Designing a minibinder against ribosomal protein S25e

The target is the 30S ribosomal protein S25e from a TACK group archaeon, or possibly one domain of it. The site combines a helical patch with neighbouring strands and loops, and the binder is a helical miniprotein of 93 residues.

Target sequence: MSKRRREKAESAKEAPLLSESVEVRVLSPEIVKAVEKAVSRMKVITPYSVASSLKIPMSTAKKALRALEDEGKISPVVKSWKIVIYARGRGGE

Starting binder: SNSMSVSEFDRLADDVRRAPRKQLSKPPKEITRKSIYRIVRALERLVAAVFPNDDDEEHAEEAAAGGGALGRMRRTIFSLVALLESVVAKFLQ

Here is the predicted structure of the unmutated complex.
């Protein structure tokens, strides 16, 4: 029973857990729903703002926002090499 | 040959900061997509210099909490992104 095992016990409690690792590579419905909710409160949407708000990796934020774009819920205002900026697709309309 | 010095970054960041501030002083109808993309391209050079690979960018906000010159430059990137977001928000009014 060391400090390391305490942290492991806490990790095991959060280990649904490996879902965080899996979600880094596979976009989960829960993450998309959370991103959709966060986006509904934003006038201008960036992966930086989403990743910061939800404390998720940038790649996860980018993938979720791309899914919302494909669904027509957000629309790109800027699409460039390193920077993408969205607005809500039907926000004003 | 492939990295930007701190003083060069600071000089370019100051230049990039001036452009969105100038746009924010304009009526929304005078803000153009062309002017936004000019800011975006300049900011992308800074992002590439500070986050040379995807792993660094994955946790950009957490990395920006770090110390030293690199941490400060990353925080500058966040502030410039926020200014750009404000310009885009005004453009969309």
């Amino acid at each position: 029973m060391s400090k390391r095992r305490r942290e492991k016990a806490e990790s095991a409690k959060e280990a649904p857990l490996l879902s965080e690792s899996v979600e880094v590579r596979v976009l989960s419905p829960e993450i998309v729903k959370a991103v959709e909710k966060a986006v509904s409160r934003m006038k201008v949407i960036t992966p930086y703002s989403v990743a910061s708000s939800l404390k998720i990796p940038m790649s996860t934020a980018k993938k979720a926002l791309r899914a919302l774009e494909d669904e027509g819920k957000i629309s790109p205002v800027v699409k460039s090499w390193k920077i993408v900026i969205y607005a809500r697709g039907r926000g004003g309309e | 040959s492939n990295s930007m010095s701190v003083s060069e970054f600071d000089r370019l960041a100051d230049d990039v900061r001036r452009a969105p501030r100038k746009q924010l002083s304009k009526p929304p109808k005078e803000i153009t997509r062309k002017s936004i993309y000019r800011i975006v391209r300049a900011l992308e050079r800074l992002v590439a210099a500070v986050f040379p690979n995807d792993d660094d960018e994955e946790h950009a906000e957490e990395a920006a909490a770090g110390g030293g010159a690199l941490g400060r430059m990353r925080r500058t990137i966040f502030s410039l992104v926020a200014l750009l977001e404000s310009v885009v928000a005004k453009f969309l009014q």

All structures and binding effects described here are model predictions, not experimental findings. Each step edits the template, meaning the best design so far, and is compared with it. Edited positions always belong to the binder. At the outset, binder helix 2 lies along target residues V77 to I83, helix 3 meets the target between Y48 and K62, and helix 4 crosses from target Y48 to V77.

1. The edits are E to Q at position 44 and F to Y at position 51. In helix 2, E44 hydrogen bonds to target S80 and the backbone of W81, K82 and I83, while loop residue F51 grazes target K82. In terms of predicted binding, the pair is neither a gain nor a loss, and the starting design remains the template. Q44 keeps these bonds except the one to I83, and Y51 stays peripheral. This suggests that a neutral amide of similar length can serve the target loop.

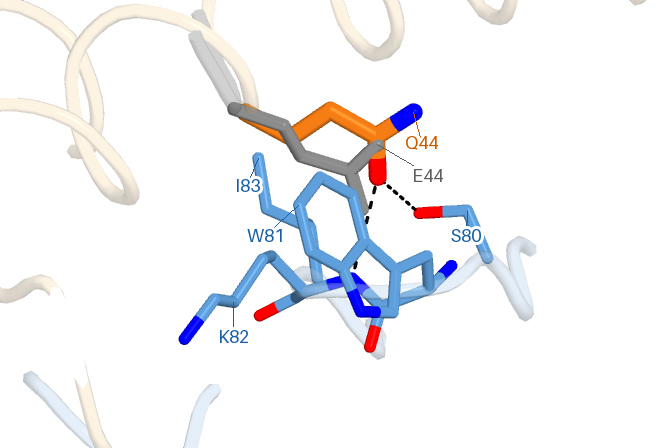
E to Q at position 44, with the old side chain gray, the new one orange, and target S80, W81, K82 and I83 blue. The close-ups each come from a single predicted structure, whose polar contacts are dashed; the discussion ignores those that don't recur across predictions.

2. Helix 3 receives E to D at position 58 and A to E at position 65. E58 hydrogen bonds to target M58 and S59, whereas A65 has no lasting contact. With these edits on the binder, predicted binding goes up, and this becomes the template. The D58 side chain bonds to the backbone of both target residues and to the S59 hydroxyl; E65 finds no steady partner. A short carboxylate may suit the start of this target helix, though neither edit is tested alone.

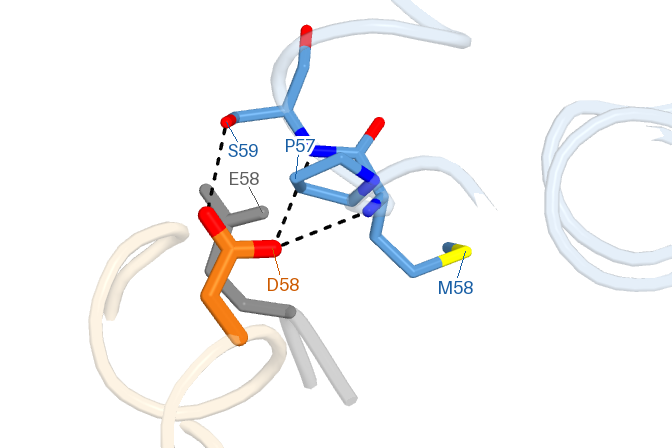
E to D at position 58, beside target P57, M58 and S59.

3. Helix 2 takes Y to I at position 37 and E to R at position 44. Y37 rests against target V78 and bonds to the K79 backbone, while E44 holds the target's S80 to I83 loop. Our model suggests that the pair greatly hinders recognition, so the template stands. I37 loses contact, and R44 still bonds to S80 but not to the loop backbone. Arginine probably cannot replace a hydrogen bond acceptor there, although the loss at position 37 may also matter.

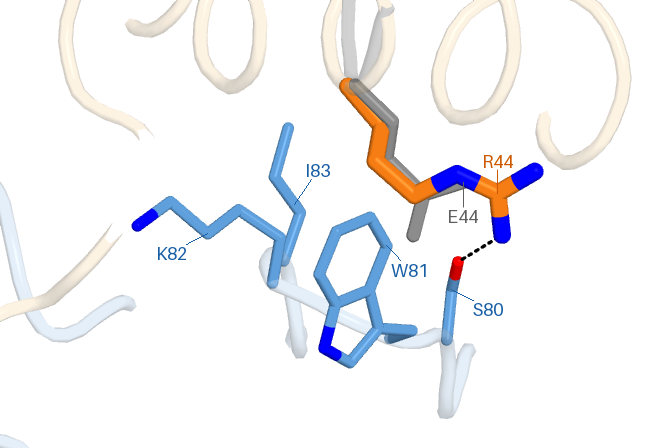
E to R at position 44, with target S80 to I83.

4. This step combines R to L at position 33, E to V at position 61, L to R at position 70 and R to A at position 74. R33 bonds to the target V77 backbone, E61 and R74 lie loosely near target M58, and L70 has no steady contact. When these edits are applied, predicted binding strengthens, and all are carried into the template. V61 settles against target A51 and K55, and binder E65 now forms a salt bridge with K55. L33 only skims the target, and R70 and A74 make no lasting contact. Better seating of helix 3 is a plausible reason, but no single edit can take the credit.

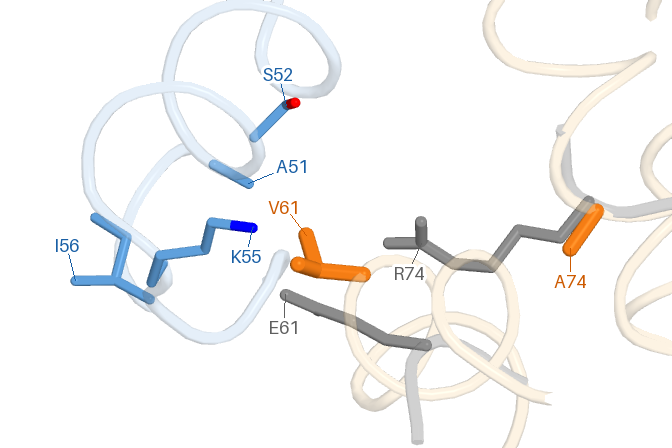
E to V at position 61 and R to A at position 74, with the old binder laid onto the new pose near target A51, S52, K55 and I56.

5. Next come Y to K at position 37 and D to E at position 58. Y37 contacts target V78 and K79, and D58 bonds to target M58 and S59. In this binder, the edits are not expected to alter binding appreciably, and the template stays. K37 loses the K79 bond but still leans on V78, perhaps because its aliphatic stem can stand in for the ring. E58 keeps bonds to both partners.

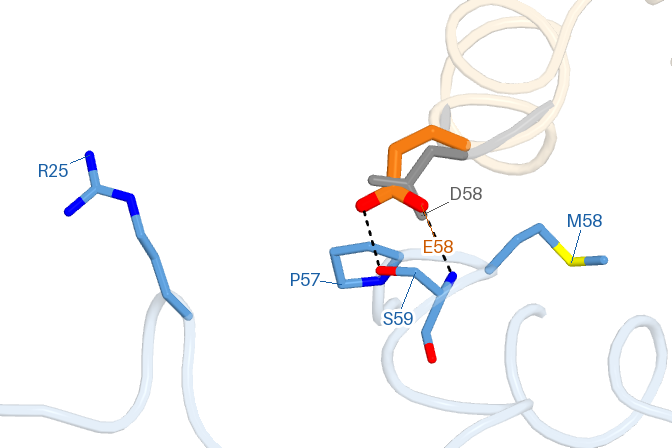
D to E at position 58, with target R25, P57, M58 and S59.

6. The edits are L to R at position 43, V to I at position 47, F to M at position 51 and F to Y at position 91. L43 touches target I83 and V47 touches target K82; both phenylalanines are marginal. Scoring this set suggests essentially unchanged binding, so the template is kept. R43 mostly leaves I83, I47 extends to target Y48 and I83, and the other two remain marginal. Gains and losses in packing may cancel.

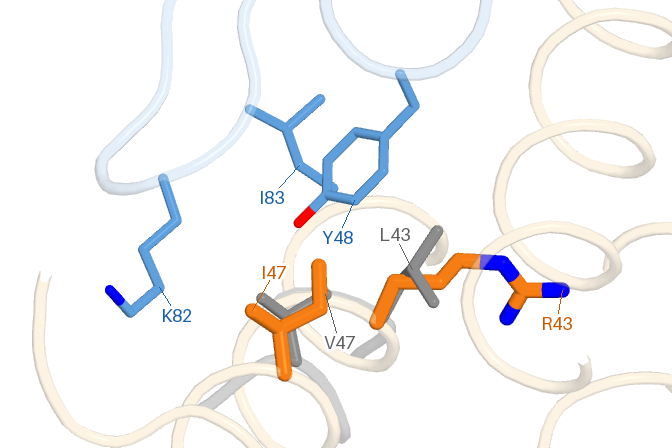
V to I at position 47 and L to R at position 43, near target Y48, K82 and I83.

7. This step makes Y to D at position 37, A to W at position 60, E to R at position 85 and F to W at position 91. Y37 covers target V78, E85 in helix 4 hydrogen bonds to target T46 and S49, and A60 and F91 make glancing contact. For predicted binding, this is a large setback, and it is discarded. The tryptophans add packing against target Y48, M58 and V77, but D37 disengages and R85 trades the hydroxyl bonds for one to the target V44 backbone. Extra bulk apparently does not repay those losses.

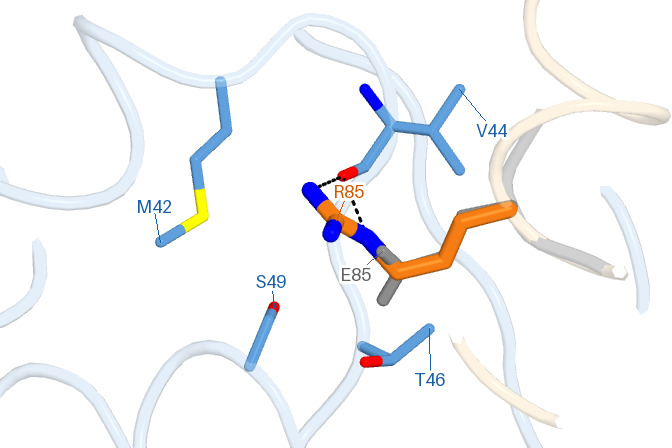
E to R at position 85, with target M42, V44, T46 and S49.

8. Here the edits are E to D at positions 44 and 57, D to E at position 58 and F to A at position 78. E44 holds the target loop, D58 bonds to target M58 and S59, and F78 covers target Y48 and S52. E57 bonds to Y48 and forms a salt bridge with target K62. With these on the binder, computed binding goes down, and the template stands. D57 keeps K62 but loses Y48, D44 loses its target W81 bond, E58 loses S59, and A78 loses S52. The shortened acids may have suitable charge but too little reach.

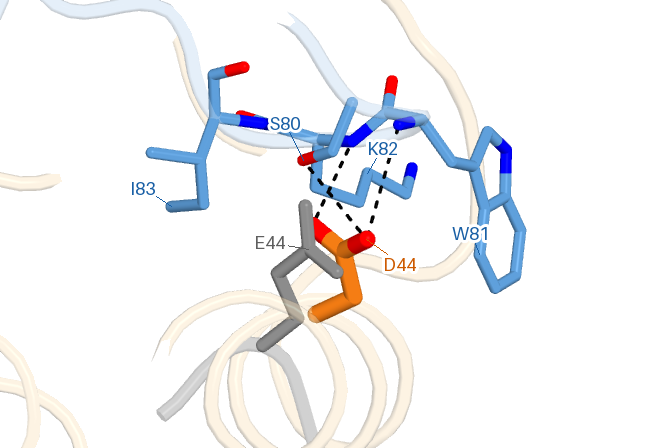
E to D at position 44, beside target S80 to I83.

9. The edits are A to P at position 60, F to W at position 78, A to V at position 89 and L to F at position 92. The alanines only brush the target, F78 meets target Y48 and S52, and L92 meets target V77. The model suggests that this set severely hinders recognition, and it is dropped. Packing appears at target M58, V44 and A87, yet binder E57 loses Y48 and binder V61 loses target A51. Proline may distort helix 3, or the larger ring at position 78 may displace it.

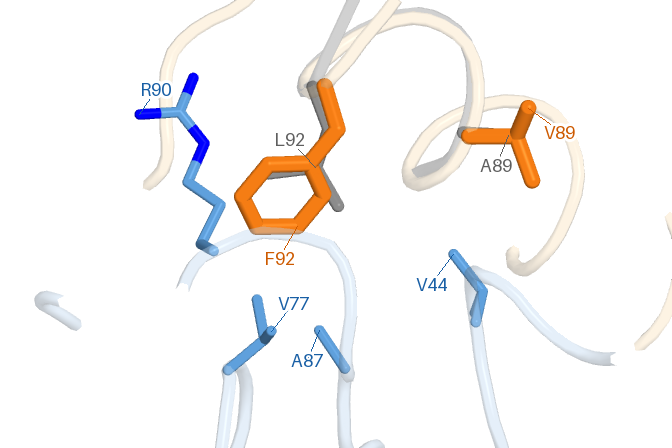
L to F at position 92 and A to V at position 89, with target V44, V77, A87 and R90.

10. Helix 3 takes V to P at position 61 and E to A at position 65. V61 sits against target A51 and K55, and E65 pairs with K55. When these edits are applied, modelled binding should persist about unchanged, and the template remains. P61 keeps the A51 contact while the salt bridge disappears, suggesting that this charge pair is dispensable.

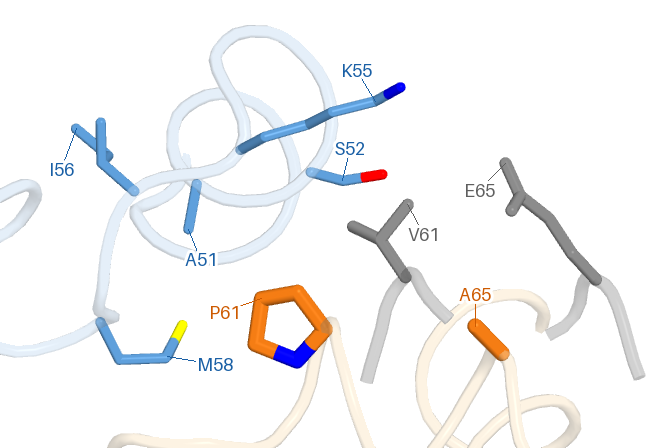
V to P at position 61 and E to A at position 65, near target A51, S52 and K55.

11. Helix 2 receives L to A at position 33 and V to A at position 40. L33 skims target V77 and V78, and V40 lies against target V78 and I83. In this binder, the trimming leaves predicted binding much as it was, and it is not adopted. A33 loses contact and A40 retains only a light touch, so neither larger side chain seems essential.

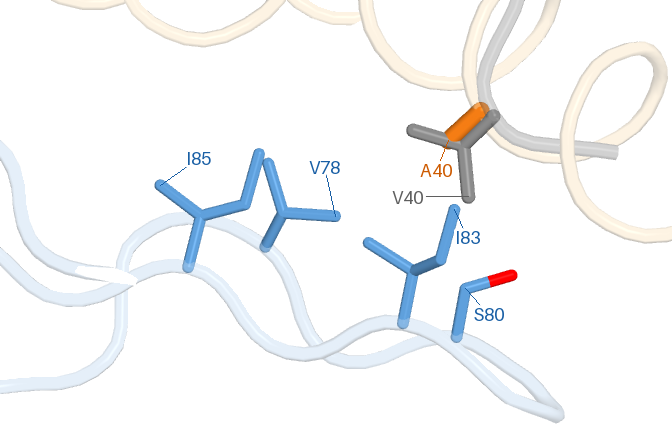
V to A at position 40, with target V78, S80, I83 and I85.

12. This step brings L to M at position 33, E to A at position 57, D to F at position 58 and F to L at position 78. L33 is marginal, the two acids bond to target Y48, K62, M58 and S59, and F78 covers target Y48 and S52. Scoring suggests much poorer binding, so the template is retained. M33, F58 and L78 all find packing partners, but the acids' hydrogen bonds and salt bridge vanish. Nonpolar contact is probably a poor substitute for that network.

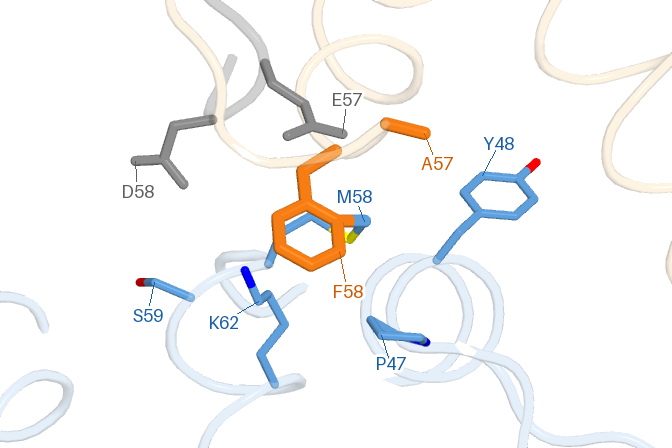
D to F at position 58 and E to A at position 57, with the old binder laid onto the new pose near target Y48, M58, S59 and K62.

13. The edits are F to I at position 51, E to K at position 57, E to M at position 85 and A to G at position 89. F51 and A89 are peripheral; E57 engages target Y48 and K62, and E85 engages target T46 and S49. In terms of predicted binding, this is a move backward, and it is set aside. K57 leaves Y48 and K62 and bonds to the target K82 backbone, while M85 keeps packing without hydrogen bonds. Repulsion from K62 and the missing acceptor at position 85 could both contribute.

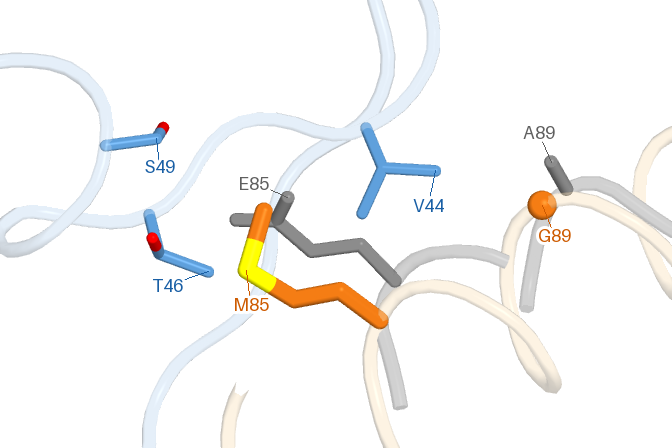
E to M at position 85 and A to G at position 89, beside target V44, T46 and S49.

14. Next are I to L at position 36, Y to N at position 37, L to P at position 43 and V to M at position 61. I36 grazes target V78, Y37 covers it, L43 meets target I83, and V61 meets target A51 and K55. With this set on the binder, predicted binding falls, and the template stays. L36 gains on V78 as N37 withdraws, and M61 exchanges K55 for target S52. Unedited binder E44 loses its bonds to the target K82 and I83 backbone, possibly because the adjacent proline distorts helix 2.

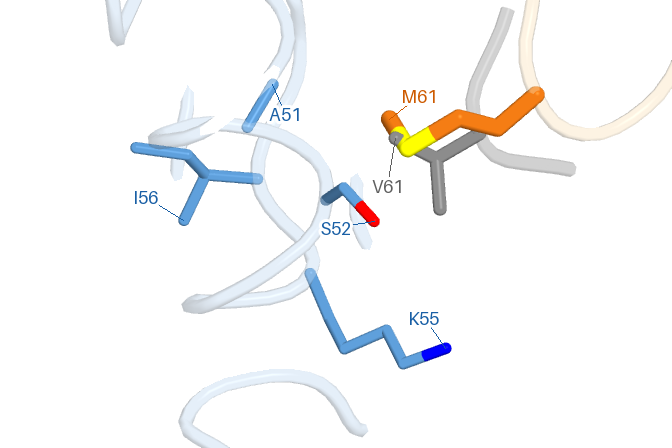
V to M at position 61, with target A51, S52, K55 and I56.

15. This step joins Y to K at position 37, D to E at position 58, H to A at position 59 and V to A at position 61. Y37 contacts target V78 and K79, D58 target M58 and S59, and V61 target A51 and K55; H59 has no steady partner. Our model suggests a large loss of recognition, and the edits are dropped. E58 remains bonded, but K37 disengages, A61 leaves A51 and K55, and binder E57 loses target Y48. Since step 5 tolerates the first two edits, the added alanines are implicated in this combination, perhaps by unseating helix 3.

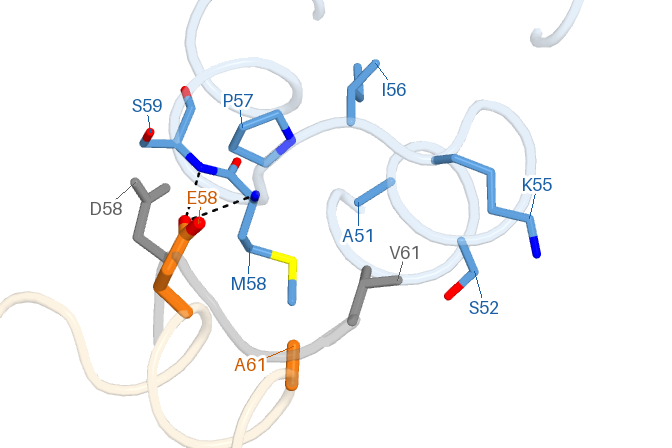
D to E at position 58 and V to A at position 61, near target A51, K55, M58 and S59.

16. The edits are E to D at position 44, V to G at position 47, E to Q at position 57 and V to M at position 88. E44 and V47 contact the loop around target K82, E57 engages target Y48 and K62, and V88 nestles among target V44, V77 and I85. When these are applied, binding is expected to weaken sharply, so the template holds. D44 loses the backbone bonds, G47 loses contact, and Q57 keeps only a hydrogen bond to K62. M88 additionally reaches target V78, which seems too little to offset two weakened polar anchors.

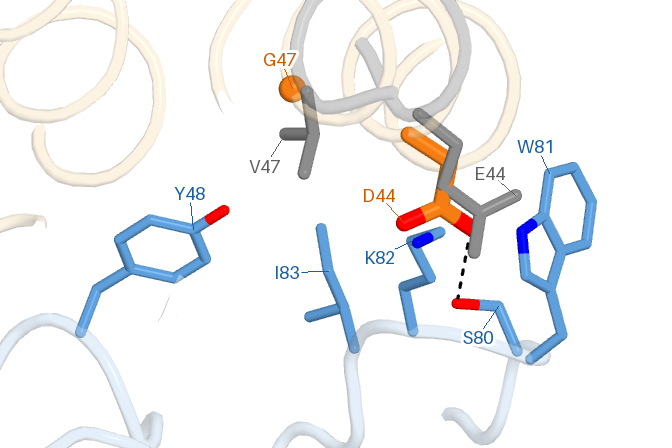
E to D at position 44 and V to G at position 47, with target Y48 and S80 to I83.

17. This step makes R to K at position 21, A to G at position 42, D to E at position 58 and E to A at position 65. R21 and A42 have no lasting contact, D58 bonds to target M58 and S59, and E65 pairs with target K55. In this binder, the edits leave computed binding about level, and the template is unchanged. E58 preserves bonds to both partners, while binder positions 61 and 65 lose K55. As in step 10, contact with that lysine appears optional.

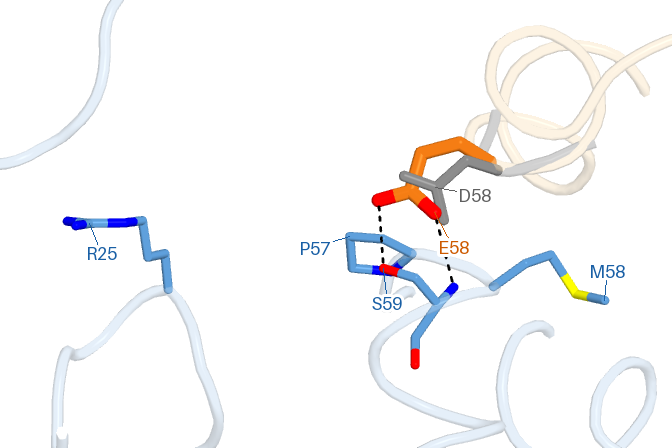
D to E at position 58, shown with target R25, P57, M58 and S59.

The best design overall is the template from step 4, which carries L33, D58, V61, E65, R70 and A74 and is predicted to bind far better than the start, with a confidently modelled interface.

Final binder: SNSMSVSEFDRLADDVRRAPRKQLSKPPKEITLKSIYRIVRALERLVAAVFPNDDDEDHAVEAAEGGGARGRMARTIFSLVALLESVVAKFLQ

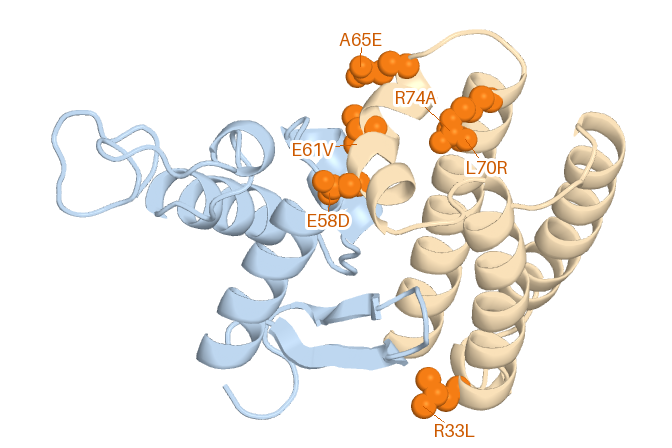
The final complex, with the target pale blue, the binder pale orange and the side chains that differ from the start as orange spheres.

The predictions favor a binder with polar anchors on three helices. Position 44 suits glutamate, or glutamine of similar reach, to bond with the target's S80 to I83 loop. Position 57 suits glutamate spanning target Y48 and K62, position 58 aspartate or glutamate at target M58 and S59, and position 85 glutamate at target T46 and S49. Because the edits come in groups, these preferences are inferences.

Around the anchors, the predictions favor nonpolar packing: a side chain at position 37 that reaches target V78, a compact one such as valine at 61 against target A51, and phenylalanine at 78 against target Y48. Binder V81, L84, V88 and L92 complete the helix 4 face, while positions 33, 40, 51 and 65 appear more forgiving. The predictions argue against charge reversal at the anchors, shortened acids at 44 or 57, proline at 43 or 60, and hydrophobic bulk gained at the cost of the anchors' hydrogen bonds.